Client: The target is a bacterial DUF3996 domain-containing protein, possibly just one domain of it. The site is a largely hydrophobic stretch of strands, bordered by loops carrying acidic residues.

Target sequence: MIFILTTQLHSIGAHIGSPVALSLRFEQDFRIMAGWDVIDNNIYFSFDKDFNIPTRELQPLKFYIGIGGYLMTVKVDKNQSAGVGVRIPFTLNYSFTEAPIDLGIQITPAFSLIPNTTLDLFAGILLMFRL

Starting minibinder: DLRPLSDLFSPLTAVVSSTTVAGKAIRAASRLASDADKDDDKDDDDGKKIRALAIRVIALSFAFVAVSVFQNFPTIVRSLKELLESLRRRRRRR

Backbone model:
């Protein structure tokens, strides 16, 4: 039962930038990231669902718009607490034929909702190895 | 030959630096605007000026990141292709 709902892992790699994170991409365009928000050195976790926007003008590049949530540690009055927000990642991906490597750009406007409503921006390079 | 690896490192460093700087600016401006909204004493002209400044900082920081990342992406792709070709040449010599 549980494994029927588990999507197959497509690639594993890293998001290099903000955040610096391990990235797992699944065959149904889900992405999990875990790492560090380099801005305030918070522990960072996110989960996204990406949607491919098919464009012939961008080939061989693929463009994705996603929606997801993120969690990170925050400090409130010098205490550690959890922050929760939503993210809208924009991803441009290049898939190499010479090696099982995907290289992309991800730019993610994000909205922290807890503890306070603030705007964040995450961005970086995705370096992924296809399995 | 380490040239392709060195060529890859420079644009990756630029992306990390630019995203860190812009992310700090956006988060600071967003917090400043949030603090101005909570201060009832300064909800008139001063609060409006602070929010307008914060919006401008956010917009410029977003544009800075977008330009920086898109300017460096072709270089990163090219450098990685050259690295992969260099590694393929080493394999042929075995």

How does the binder sit there?

Consultant: Every structure and binding outcome here is predicted, not measured. The binder's first helix lies across the strands and reaches the target's Asp37 and Asp40. Its second runs from the target's Leu119 toward Tyr94 and Phe96. Each variant is made from the running best and compared with it.

Client: What happens with lysine 24 to methionine and serine 30 to isoleucine?

Consultant: Computed binding goes down sharply. In the starting binder, Lys24 rests against the target's Ile39, and Ser30 hydrogen bonds to the backbone of the target's Leu119. Isoleucine is bulkier and lacks serine's hydroxyl, which may matter, but the variant has no reliable pose to inspect.

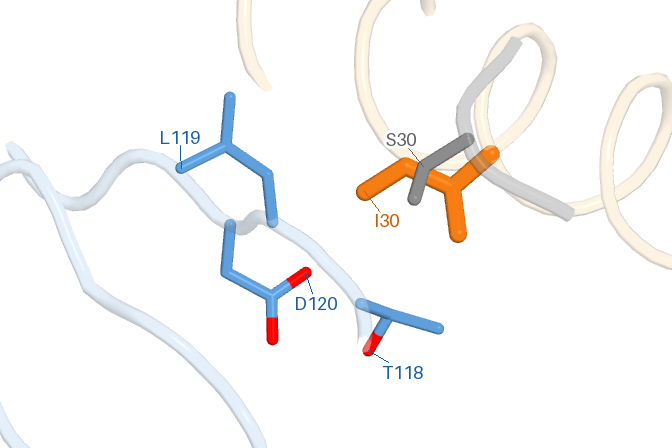
Serine 30 to isoleucine near the target's Thr118, Leu119 and Asp120, with the old side chain gray, the new one orange and target residues blue. In every panel, a dashed line is a polar contact in that particular model; the text follows the consensus of the predictions, so the two can differ.

Client: What about leucine 80 and leucine 84, both to phenylalanine?

Consultant: Predicted affinity is about the same, so neither is kept. On the second helix, Phe80 retains the target's Phe96 and adds Leu127, while Phe84 meets the same loop residues as before. The binder's Leu12 loses the target's Ile125. The extra bulk seems to bring no net benefit.

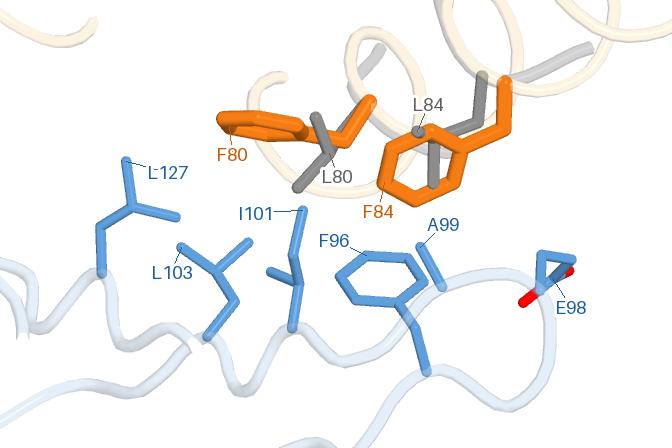
Leucines 80 and 84 to phenylalanine, with the target's Phe96, Glu98 and Leu127.

Client: And valine 77 to glutamine?

Consultant: This mutation is predicted to improve binding greatly, giving a new running best. Val77 lies against the target's Tyr94 and Leu103, whereas Gln77 has no lasting partner. The pose shifts, however: the binder's Phe9 gains the target's Leu103 and Ile125, and the target's Ile105 trades the binder's Val69 for Leu12. The benefit may come from this reseating, since glutamine's own contacts don't explain it.

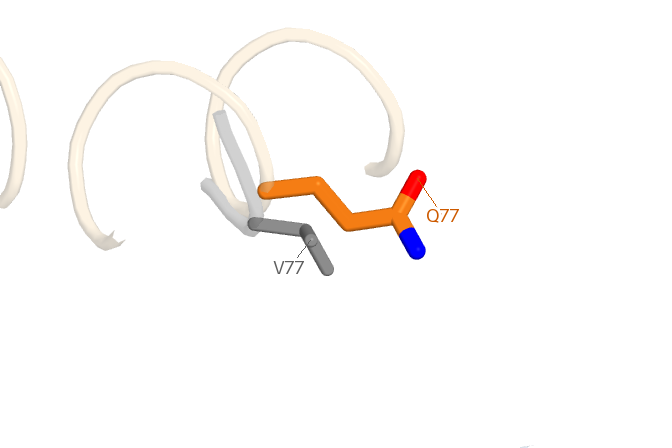
Valine 77 to glutamine, with the old binder laid onto the new pose.

Client: With Gln77 in place, how do lysine 24 to alanine and arginine 31 to isoleucine fare?

Consultant: They score far below the running best. Ala24 still touches the target's Ile39, but Ile31 gives up arginine's salt bridge to the target's Asp40 and only grazes Thr118. Losing that charge pair is a plausible cause, though the mutations aren't separated.

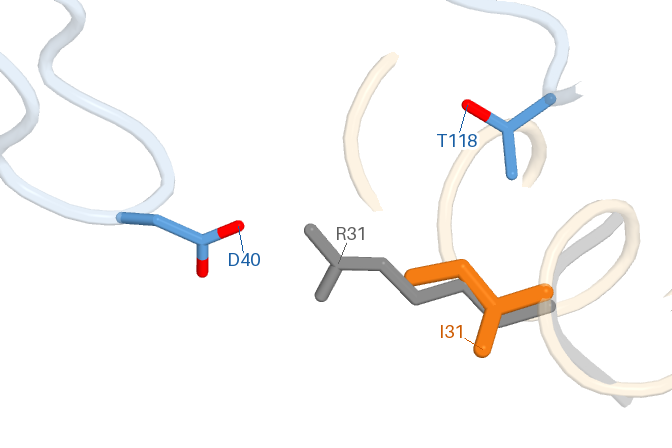
Arginine 31 to isoleucine, beside the target's Asp40 and Thr118.

Client: Arginine 27 to tryptophan, with leucine 84 to phenylalanine?

Consultant: Predicted affinity decreases steeply, and no dependable pose emerges. The binder's Arg27 forms salt bridges with the target's Asp37, Asp40 and Asp120, while the binder's Leu84 now sits against the target's Tyr94. A neutral tryptophan probably leaves that acidic cluster uncompensated.

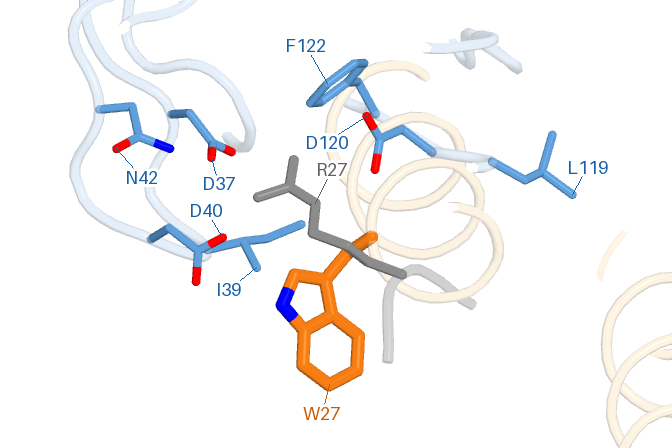
Arginine 27 to tryptophan, overlaid on the earlier pose near the target's Asp37, Asp40 and Asp120.

Client: What do leucine 8 to phenylalanine and leucine 12 to asparagine do?

Consultant: Together they are predicted to impair binding severely. Early in the first helix, Leu8 covers the target's Leu103, and Leu12 covers the target's Ile105 and Ile125. The variant's placement is uncertain, but polar asparagine would seem a poor match for that greasy surface.

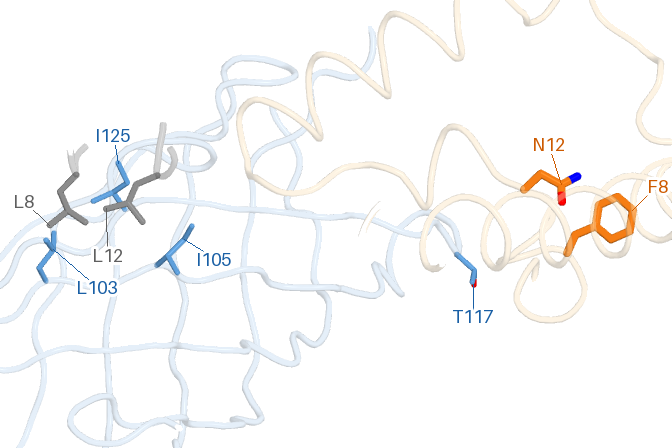
Leucine 8 to phenylalanine and leucine 12 to asparagine, overlaid on the earlier pose by the target's Leu103, Ile105 and Ile125.

Client: And leucine 8 to tryptophan with arginine 27 to phenylalanine?

Consultant: Computed binding goes far down, with no trustworthy pose. Phenylalanine cannot replace the salt bridges of the binder's Arg27, and tryptophan may crowd the target's Leu103. Either could be responsible.

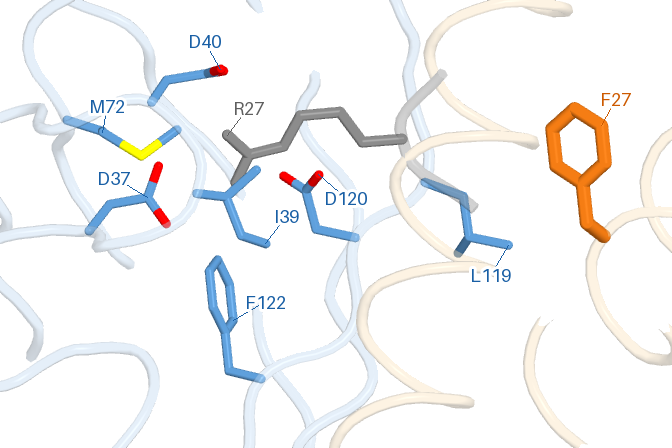
Arginine 27 to phenylalanine, overlaid on the earlier pose near the target's Asp37, Asp40 and Asp120.

Client: How about phenylalanine 9 to methionine and glycine 23 to glutamine?

Consultant: That variant scores far below the running best. Gly23 only skims the target's Ile39 and Leu121, while Gln23 hydrogen bonds to the target's Ser18 and Leu121 backbone. Yet the pose shifts, Met9 lacks phenylalanine's contacts, and the binder's Leu12, Val15 and Val16 all leave the target's Ile105. The new bonds apparently fail to repay the lost packing.

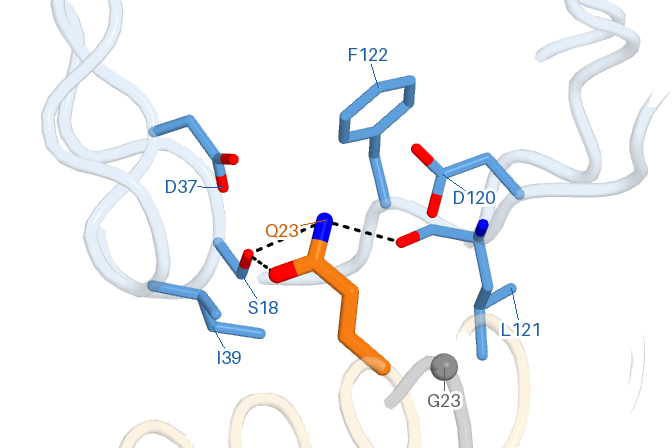
Glycine 23 to glutamine, among the target's Ser18, Ile39 and Leu121.

Client: Lysine 24 to arginine, plus arginine 31 to valine?

Consultant: Predicted affinity decreases greatly, and the binder cannot be placed with confidence. Position 24 stays positive, but valine cannot pair with the target's Asp40, which again suggests that the binder's Arg31 matters.

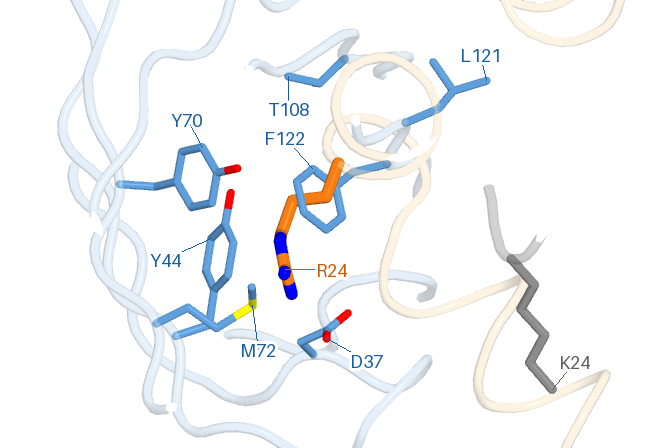
Lysine 24 to arginine, overlaid on the earlier pose with the target's Asp37, Leu121 and Phe122.

Client: What comes of lysine 81 to proline and leucine 84 to aspartate?

Consultant: Computed binding goes up, and both join the running best. Lys81 has no stable partner, whereas Pro81 meets the target's Pro60. Where Leu84 simply leans on the target's Tyr94, Asp84 hydrogen bonds to the target's Tyr94 and Thr97 and the backbone of Thr97 and Glu98. The binder's Gln77 also gains bonds to the target's backbone at Glu57 and Gln59. This loop-rich edge seems to suit polar partners, though neither mutation can take sole credit.

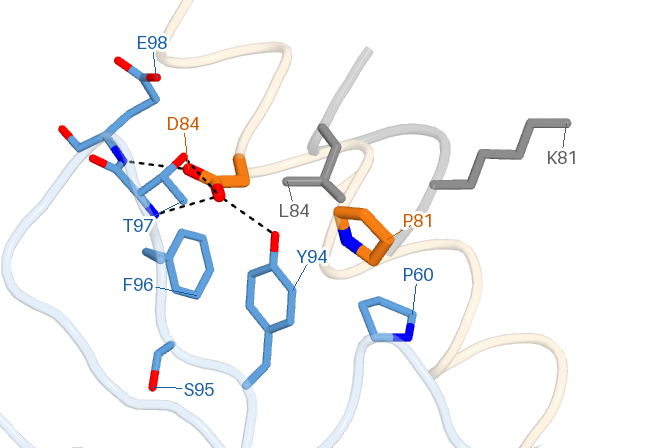
Lysine 81 to proline and leucine 84 to aspartate, with the target's Pro60, Tyr94 and Thr97.

Client: And valine 16 to alanine alone?

Consultant: It is predicted to impair binding heavily. The binder's Val16 fits against the target's Gly124 and Ile125, and alanine loses those contacts. Glycine leaves a low spot on a strand, which a methyl group is probably too short to fill.

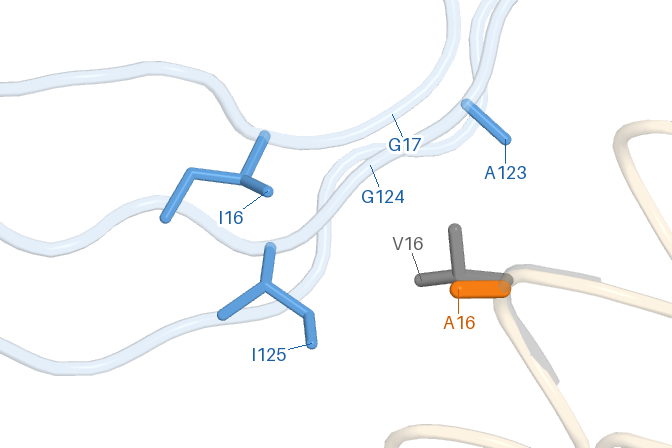
Valine 16 to alanine, facing the target's Ala123, Gly124 and Ile125.

Client: What about leucine 83 to alanine and arginine 91 to lysine?

Consultant: Predicted affinity increases, and both are carried forward. Ala83 still touches the target's Phe96. Lys91 keeps the salt bridge to the target's Glu98 and adds a hydrogen bond to its backbone. The binder's Phe9 also regains the target's Leu103 and Ile125, lost when Pro81 and Asp84 arrive. Any of these could contribute.

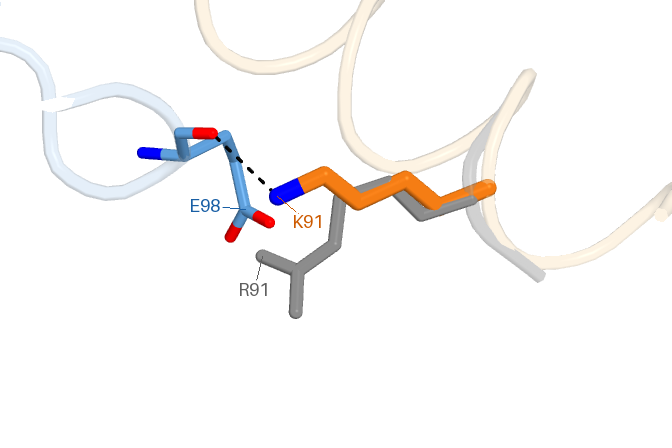
Arginine 91 to lysine, beside the target's Glu98.

Client: Threonine 19 to serine, with serine 34 to glutamate?

Consultant: The pair scores far below the running best and yields no credible pose. The binder's Thr19 nestles among the target's Ile107, Leu121 and Ala123, whereas Ser34 merely brushes the target's Asn116. Losing threonine's methyl group looks the likelier cause.

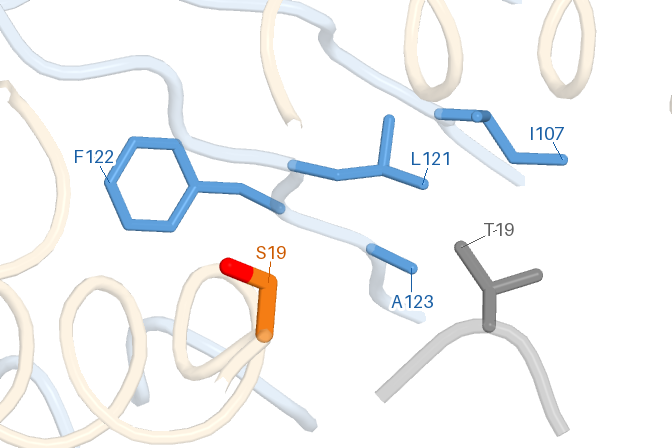
Threonine 19 to serine, overlaid on the earlier pose by the target's Ile107, Leu121 and Ala123.

Client: How does serine 17 to glycine fare?

Consultant: Computed binding goes down markedly. Neither residue holds a target contact, so there is no direct explanation. Glycine may loosen the first helix; elsewhere, the binder's Phe9 and Ile58 lose the target's Ile125 and Leu119, respectively.

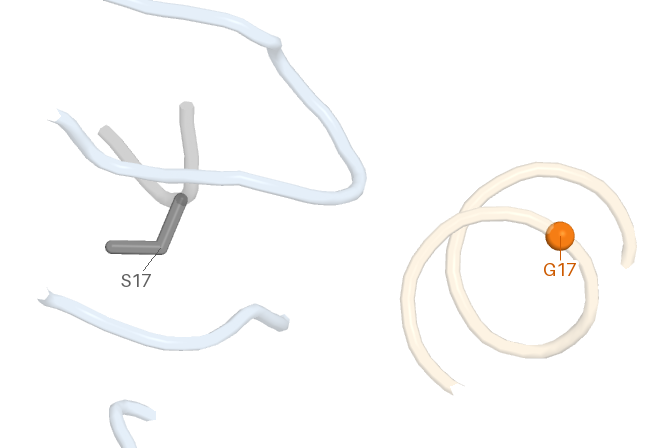
Serine 17 to glycine, with the old binder laid onto the new pose.

Client: And leucine 80 to methionine with alanine 83 to glutamine?

Consultant: They are predicted to impair binding greatly, leaving the pose unresolved. The binder's Leu80 sits among the target's Tyr94, Phe96 and Leu103, and the binder's Ala83 adjoins that same phenylalanine. Longer, more flexible side chains may fit poorly there.

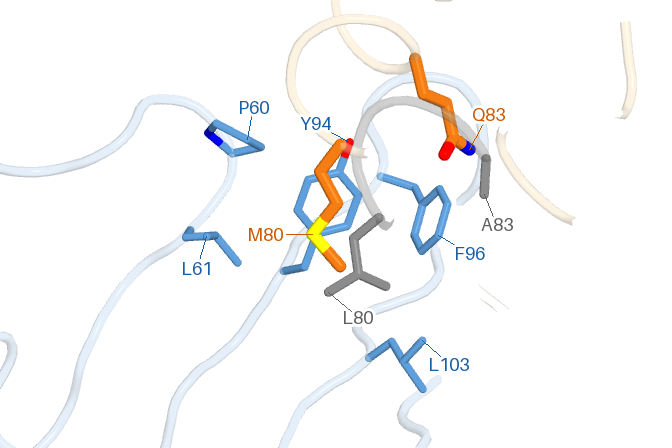
Leucine 80 to methionine and alanine 83 to glutamine, near the target's Tyr94, Phe96 and Leu103.

Client: What of serine 34 to glutamate and valine 57 to isoleucine?

Consultant: Predicted affinity hardly moves, and the running best stands. Glu34 makes fuller contact than serine with the target's Asn116, while binder position 57 stays out of steady contact. This tolerance of Glu34 points toward threonine 19 to serine as the cause of the earlier loss.

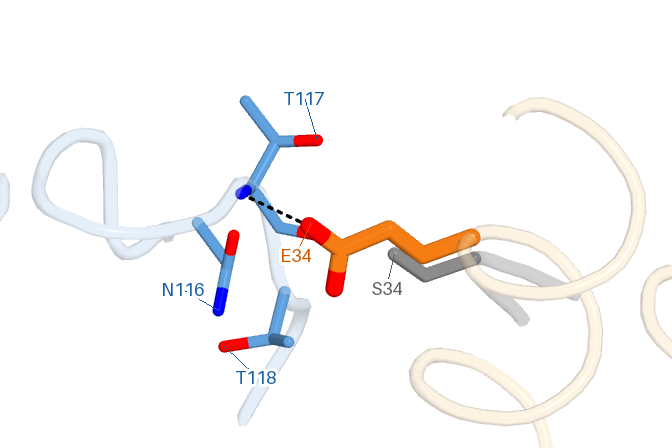
Serine 34 to glutamate, by the target's Asn116, Thr117 and Thr118.

Client: Glycine 23 to methionine and leucine 80 to alanine?

Consultant: Computed binding goes down steeply, without a convincing pose. Methionine may crowd the space near the target's Ile39 and Leu121, while alanine would leave the patch around the target's Phe96 less covered. Their effects can't be separated.

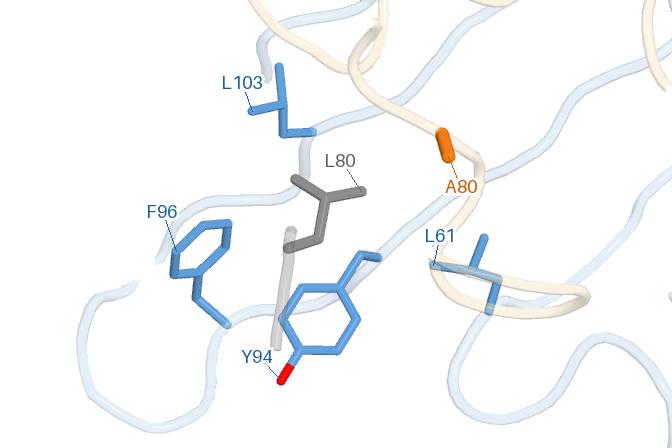
Leucine 80 to alanine, overlaid on the earlier pose by the target's Tyr94, Phe96 and Leu103.

Client: How about lysine 24 to arginine with serine 34 to glutamate?

Consultant: It scores about level with the running best and isn't adopted. Binder positions 24 and 27 both lose the target's Ile39, and Glu34 only grazes the target's Asn116 and Thr117. Since Arg24 is tolerated here, arginine 31 to valine probably explains the earlier drop.

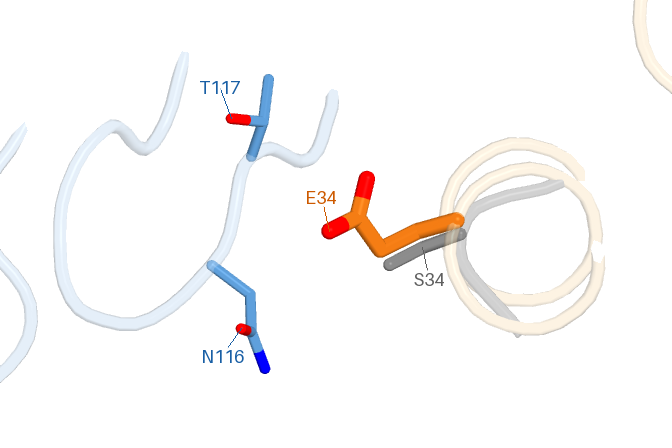
Serine 34 to glutamate, next to the target's Asn116 and Thr117.

Client: And valine 69 to glutamate with leucine 80 to valine?

Consultant: Predicted affinity decreases sharply, and the placement is unreliable. The binder's Val69 lightly touches the target's Ile107, so glutamate could put a charge beside hydrophobic surface. Val80 may also fall short of leucine's reach.

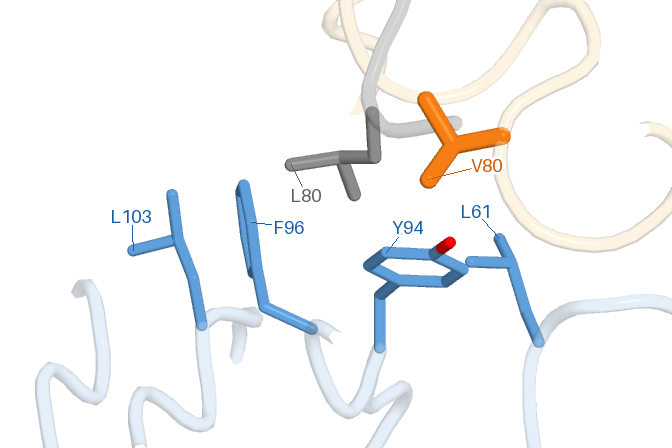
Leucine 80 to valine, overlaid on the earlier pose by the target's Tyr94, Phe96 and Leu103.

Client: Which design is best overall?

Consultant: The one combining valine 77 to glutamine, lysine 81 to proline, leucine 83 to alanine, leucine 84 to aspartate and arginine 91 to lysine. Its computed binding is far above the start's, and its interface is confidently predicted.

Final sequence: DLRPLSDLFSPLTAVVSSTTVAGKAIRAASRLASDADKDDDKDDDDGKKIRALAIRVIALSFAFVAVSVFQNFPTIQRSLPEADESLRRRKRRR

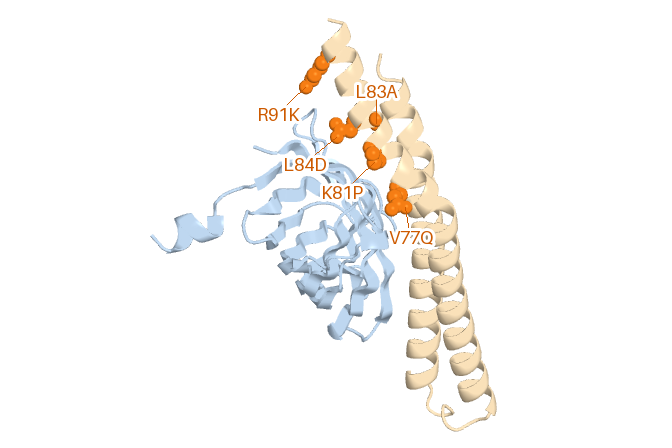
The final complex, target pale blue and binder pale orange, with side chains that differ from the start as orange spheres.

Client: So what does this target want from a binder?

Consultant: The predictions favor hydrophobic coverage of the strands, with matched polar groups at either end. The binder's Leu8, Phe9, Leu12, Val16 and Thr19 cover the target's surface around Leu103, Ile105, Ala123 and Ile125, and the binder's Ile26, Ile58 and Phe62 cover the target's Leu119 and Leu121. Binder position 80 appears to want a substantial hydrophobe such as leucine, with phenylalanine tolerated in the starting background.

At one end, the predictions favor arginines at binder positions 27 and 31 facing the target's aspartates, with Ser30 bonding to the backbone nearby. At the other, they favor the binder's Gln77, Asp84 and Lys91 as hydrogen bond partners around the target's Gln59, Thr97 and Glu98, alongside compact residues at binder positions 81 and 83.

They argue against shrinking the binder's Val16 or putting glycine at 17. Less certainly, because those mutations come in pairs, they disfavor removing either arginine, making 12 polar, trimming 19 or 80, or adding bulk at 23.